# Mutating an antibody against a DUF4926 protein

The target is a DUF4926 domain-containing protein from Flavobacteriaceae.

Target sequence: MFKLYDVVKSKKEISEDIPIDTTGTVVMVYDEFTPIAYEVEFVNNEMETINVVTVEEEDIRSDSSDL

Starting antibody Fv, numbered sequentially along each chain: VH: QVQLVQSGAEVKKPGSSVKVSCKASGGTFRNGVIGWVRQAPGQGLEWVGSVLVKKGRTNYARKFQGRVTITADKSSNIAYMELTSLRFEDTAVYYCAREEVTIIEEGGTKKVSYKEVWGQGTTVTVSS VL: QSALTQPPSASGSPGQSVTISCTGTYNEDVKIDHVSWYQQHAGKVPKLMIFEVNKRPSGVPDRFSGSKSGNTASLTVSGLQAEDEADYYCSSLVDSYFERVFGGGTKLTVL

None of these antibodies has been made or tested, and all structures and binding effects are computed predictions.

Trial 1. With heavy-chain L52I, in CDR-H2, predicted binding is reduced. The original leucine rests against target F33, A37 and T54, whereas isoleucine keeps F33 and A37 but lets go of T54. Heavy-chain N31 also loses a hydrogen bond to T54. Isoleucine is the same size as leucine but branches closer to the backbone, so shape probably matters here. The starting design remains the parent sequence.

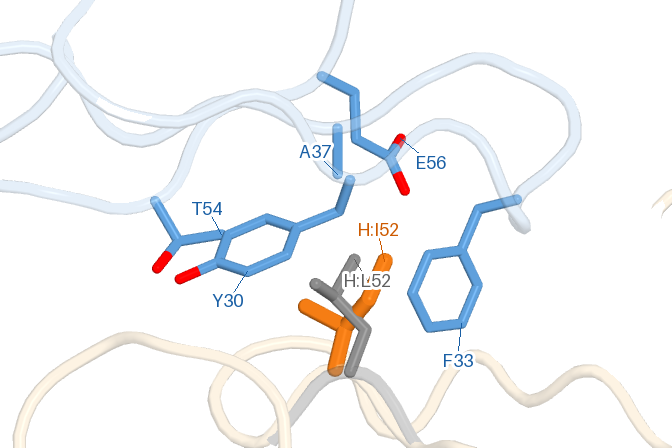
Heavy-chain L52I near target F33, A37 and T54, with the old side chain in gray, the new one in orange and target residues in blue. Dashes in these pictures mark polar contacts in a single prediction; the text counts only contacts that most of the models share.

Trial 2. Heavy-chain L52F is predicted to bind much more weakly. Phenylalanine keeps all of leucine's partners and reaches target E56 as well, but heavy-chain N31 loses its contact with V53 and its hydrogen bonds to T54. The bulky ring may fit only by nudging the neighboring loop away from that target strand. Leucine stays.

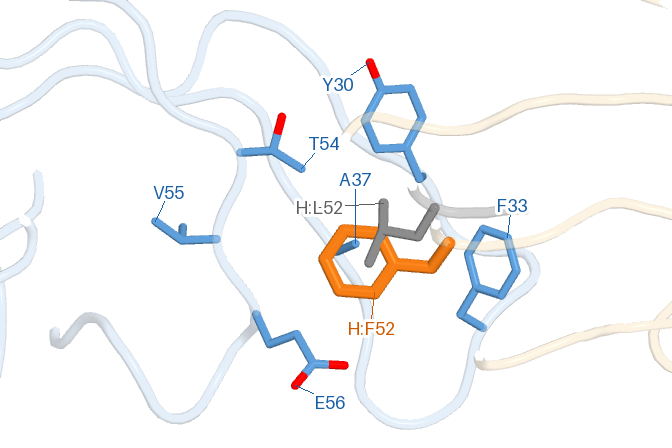
Heavy-chain L52F with target F33, A37, T54 and E56.

Trial 3. Tyrosine at the same position, heavy-chain L52Y, also greatly reduces predicted binding. The modelled placement is too uncertain for its contacts to be read. Together, these substitutions suggest that the space between target F33, A37 and T54 suits leucine's shape and accommodates an aromatic ring poorly.

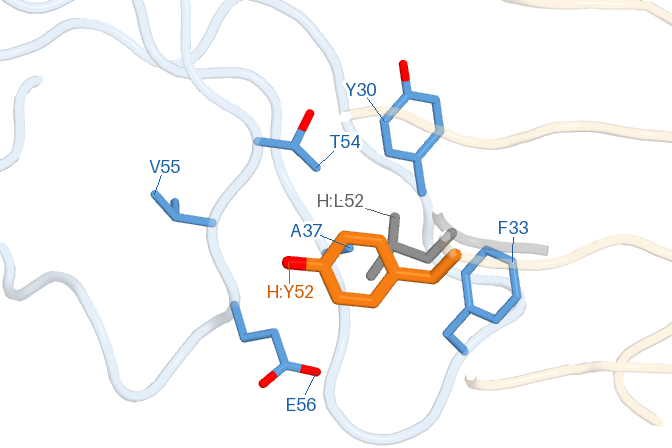
Heavy-chain L52Y with target F33, A37 and T54.

Trial 4. The antibody is predicted to bind worse with heavy-chain S50L, in CDR-H2. Serine hydrogen-bonds to target E32, while leucine instead presses against E32 and F33 in the same target loop. Nearby, light-chain R100 loses its salt bridge to D31. The larger side chain may crowd this acidic loop, and the mutation is dropped.

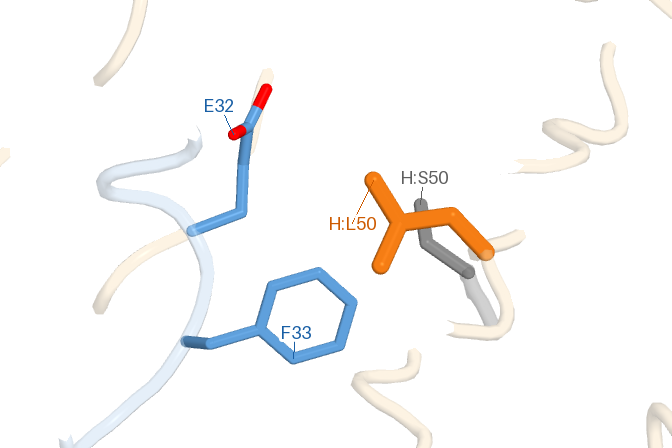
Heavy-chain S50L beside target E32 and F33.

Trial 5. Heavy-chain R57H, also in CDR-H2, lowers predicted binding. Arginine lies along target F33 and P35 and forms a salt bridge with E56. Histidine offers E56 a hydrogen bond but no longer packs against either loop residue. The loss could reflect the missing packing, the missing charge or both, and this trial cannot separate them. Arginine is retained.

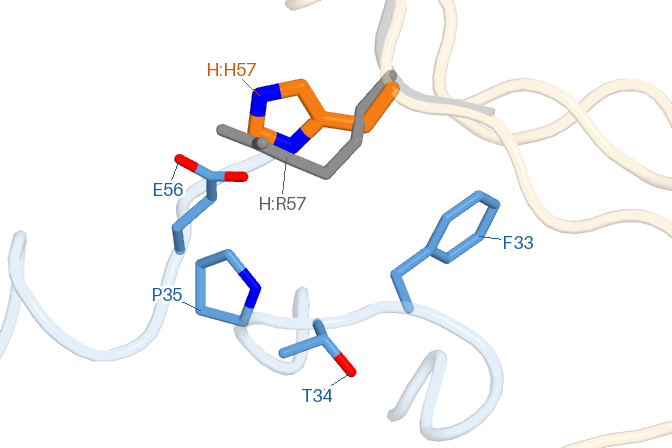
Heavy-chain R57H with target F33, P35 and E56.

Trial 6. In CDR-H3, heavy-chain K110Y is predicted to bind more weakly. Lysine forms a salt bridge with target E41 and hydrogen-bonds to T49 and the backbone of M47. Tyrosine makes no lasting contact with the target. A charged amine on a flexible arm seems well suited to this cluster of oxygen atoms, so the parent sequence keeps its lysine.

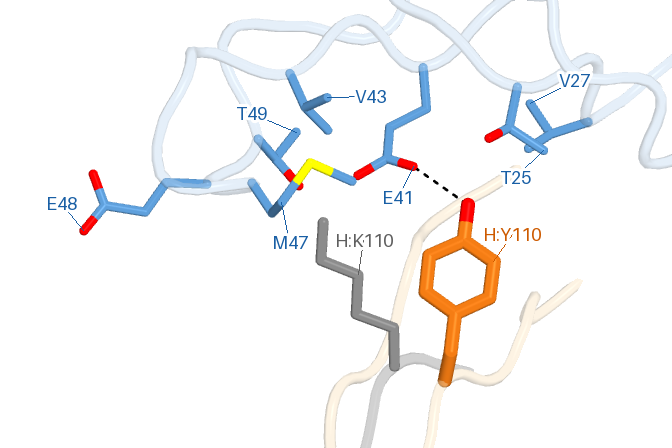
Heavy-chain K110Y with target E41, M47 and T49.

Trial 7. Predicted binding is improved by light-chain H34P, in CDR-L1. Histidine and proline both merely graze target D31. Elsewhere, light-chain K55 gains contact with Y5, while heavy-chain K55 loses its salt bridge to E56 and heavy-chain R57 leaves F33. These contacts do not explain the gain, although proline might help by stiffening its loop. This variant becomes the parent sequence.

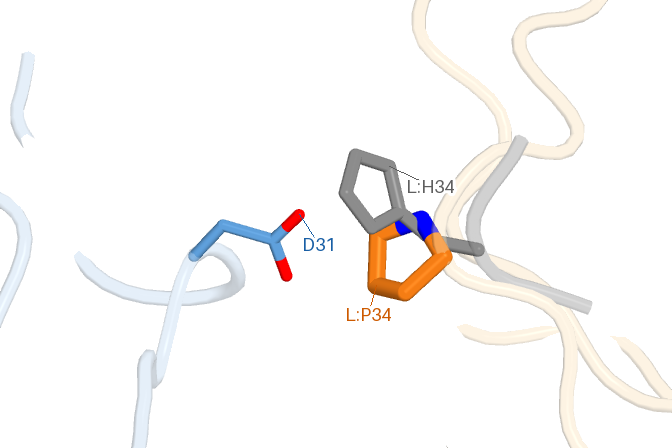
Light-chain H34P next to target D31.

Trial 8. Heavy-chain E99L, in CDR-H3, is predicted to bind more tightly. Both side chains sit against target M28, but leucine gives that methionine a nonpolar partner and probably avoids the cost of burying a charge. Light-chain F51, in the framework, now meets M28 too, and heavy-chain I103 reaches T49. The gain comes even though heavy-chain N31 loses its hydrogen bonds to T54. L99 joins P34 in the parent sequence.

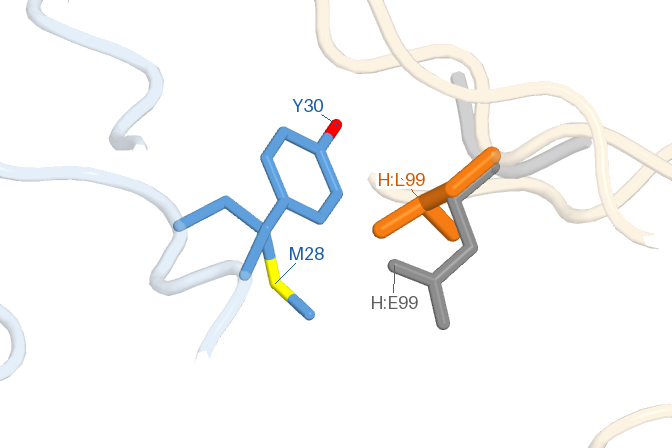
Heavy-chain E99L with target M28 and Y30.

Trial 9. With heavy-chain L99D, the antibody is predicted to bind far worse. Where leucine packs against target M28, the short, charged aspartate only brushes M28 and Y30. Heavy-chain N31 recovers its hydrogen bonds to T54, which evidently does not compensate. Leucine has now outperformed both acidic residues, supporting the idea that this site prefers a hydrophobic side chain, and it stays.

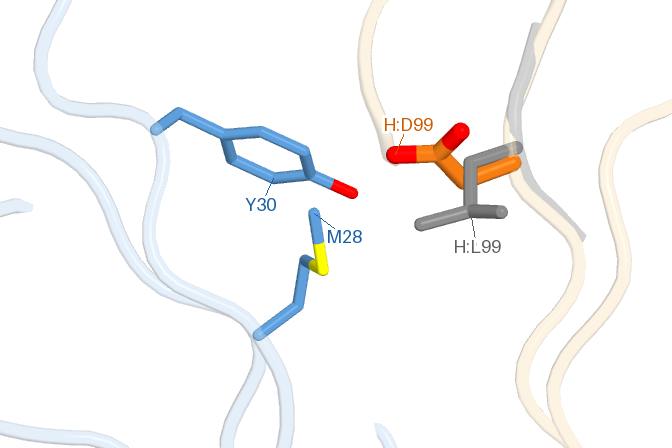
Heavy-chain L99D with target M28 and Y30.

Trial 10. Heavy-chain G32S, in CDR-H1, reduces predicted binding. Glycine hydrogen-bonds to target T54 through its own backbone, whereas serine loses that bond and is left only in faint contact with T54. Having no side chain may be what lets the loop lie close to the target strand or adopt the necessary backbone angles. Glycine is kept.

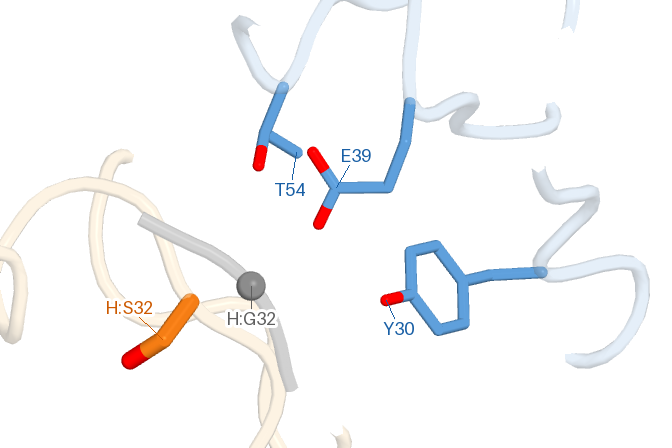
Heavy-chain G32S with target Y30, E39 and T54.

Trial 11. Predicted binding also falls with heavy-chain S50G. In the current parent sequence, serine hydrogen-bonds to target E32 and rests against E32 and F33. Glycine retains only a glancing contact with F33, and light-chain F98 comes away from both residues. Removing the side chain may leave a gap or loosen the backbone. With leucine also disfavored, the position seems to want something small, and serine remains.

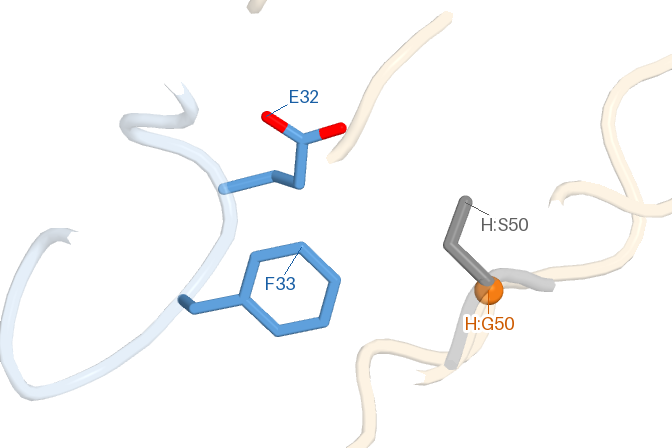
Heavy-chain S50G beside target E32 and F33.

Trial 12. Heavy-chain V101I, in CDR-H3, leaves predicted binding essentially unchanged. Valine here touches target E39 and V52, and isoleucine keeps both while extending to V27 and M28. There appears to be room for the extra methyl group, but the wider contact brings no clear benefit, so the parent sequence keeps valine.

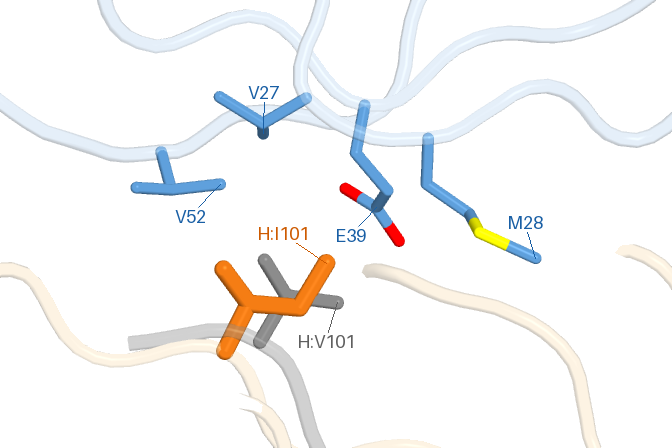
Heavy-chain V101I among target V27, M28, E39 and V52.

Trial 13. Heavy-chain R57L is predicted to bind about as well as the parent sequence. Arginine's contacts with target P35 and E56, including the salt bridge, give way to leucine packing against F33. The charge therefore looks dispensable. Histidine may have fared worse because it packed against neither F33 nor P35, although it was tried in an earlier parent sequence. Arginine stays.

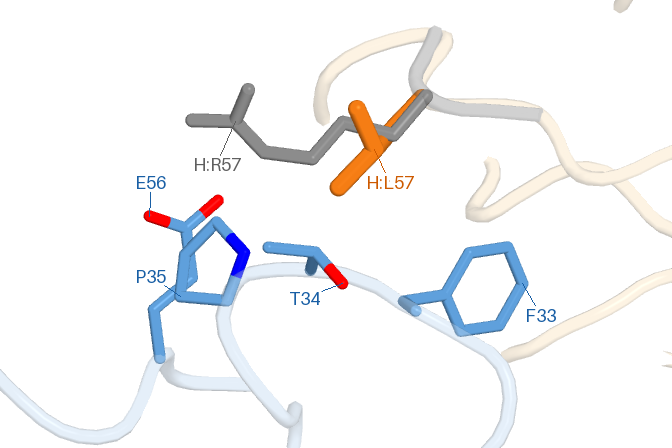
Heavy-chain R57L with target F33, P35 and E56.

Trial 14. Light-chain K55E, in CDR-L2, improves predicted binding. Glutamate preserves lysine's packing against target L4 and Y5 and adds a hydrogen bond to Y5. A carboxylate is a good hydrogen-bond acceptor, which may explain why it helps here even though the target is acidic overall. Heavy-chain N31 and G32 also regain hydrogen bonds, to the T54 backbone and E39 respectively, so the benefit may not be entirely local. The mutation enters the parent sequence.

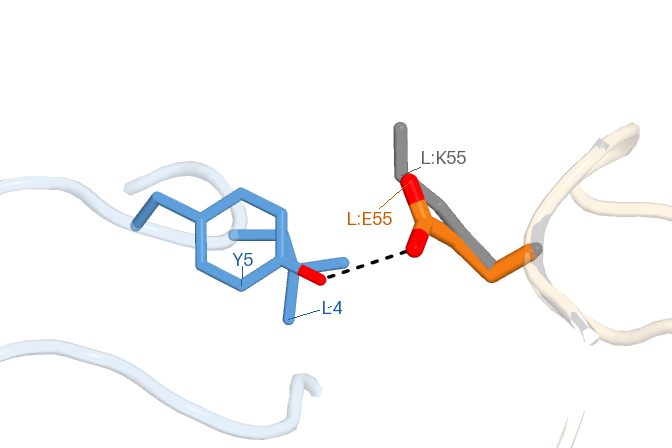
Light-chain K55E beside target L4 and Y5.

Trial 15. The antibody is predicted to bind more weakly with heavy-chain Y114L, in CDR-H3. Tyrosine both leans on target V27 and hydrogen-bonds to its backbone. Leucine keeps the packing but has no hydroxyl to make the bond, a likely reason for the loss. CDR-H1 contacts shift as well, with heavy-chain R30 gaining a salt bridge to E39 and N31 losing its packing against V53 and T54. Tyrosine is retained.

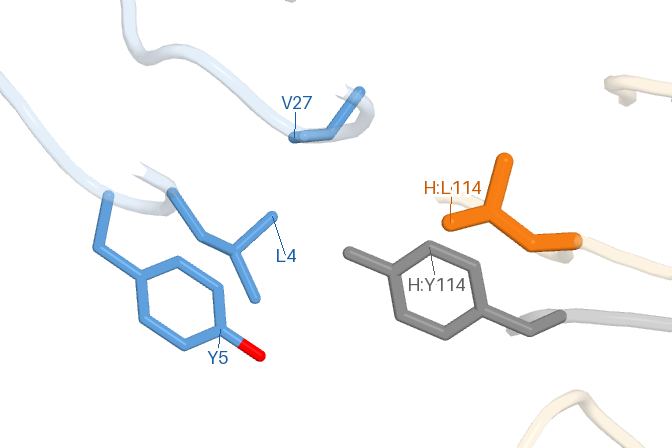
Heavy-chain Y114L with target L4, Y5 and V27.

Trial 16. Predicted binding is about the same with heavy-chain S50A. Alanine gives up serine's hydrogen bond to target E32 and only skims F33, while heavy-chain N59 gains packing against E32. The hydroxyl thus appears optional. Since glycine and leucine both did worse than serine, size is probably the main requirement here. The parent sequence is left as it is.

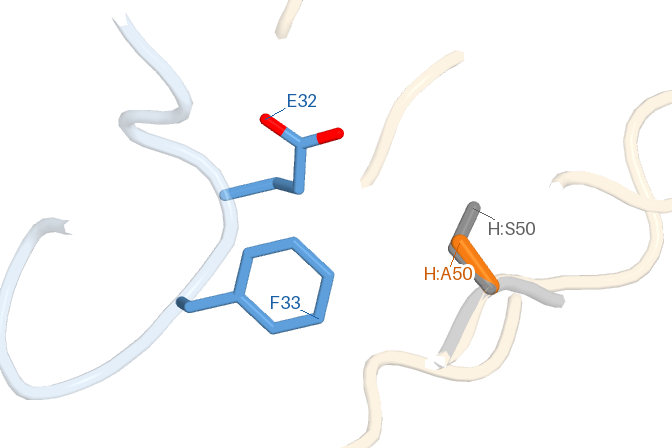
Heavy-chain S50A beside target E32 and F33.

The best design comes from trial 14 and carries light-chain H34P, heavy-chain E99L and light-chain K55E. It is predicted to bind far better than the starting antibody, and its interface is modelled with confidence.

Final sequence: VH: QVQLVQSGAEVKKPGSSVKVSCKASGGTFRNGVIGWVRQAPGQGLEWVGSVLVKKGRTNYARKFQGRVTITADKSSNIAYMELTSLRFEDTAVYYCARLEVTIIEEGGTKKVSYKEVWGQGTTVTVSS VL: QSALTQPPSASGSPGQSVTISCTGTYNEDVKIDPVSWYQQHAGKVPKLMIFEVNERPSGVPDRFSGSKSGNTASLTVSGLQAEDEADYYCSSLVDSYFERVFGGGTKLTVL

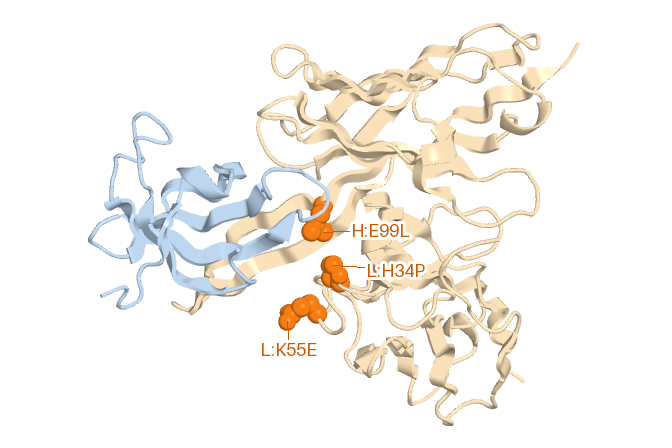
The final complex, with the target in pale blue, the antibody in pale orange and the side chains that differ from the start as orange spheres.

For this target, the predictions favor hydrophobic cover over the strand bearing V27 and M28. Heavy-chain 99 does best as leucine against M28, and acidic residues there are best avoided. Heavy-chain 101 accepts valine or isoleucine, while 114 favors tyrosine, which can also bond to the V27 backbone.

Around target F33 and T54, the predictions favor a close fit over added bulk. That means leucine at heavy-chain 52 rather than isoleucine or an aromatic ring, glycine at 32, and serine or alanine at 50 rather than glycine or leucine. Heavy-chain 57 tolerates arginine or leucine, both of which pack against the target loop, but fares worse as histidine.

Charge is favored where it has a specific partner: lysine at heavy-chain 110 facing target E41, and glutamate at light-chain 55 facing Y5. Light-chain R100 pairs with D31 and E32 in the final model, though it was never varied. Beside D31, light-chain 34 favors proline over histidine for reasons the contacts leave unclear. Extra contacts alone are a poor guide, and the predictions lean toward side chains whose size and chemistry match the patch they face.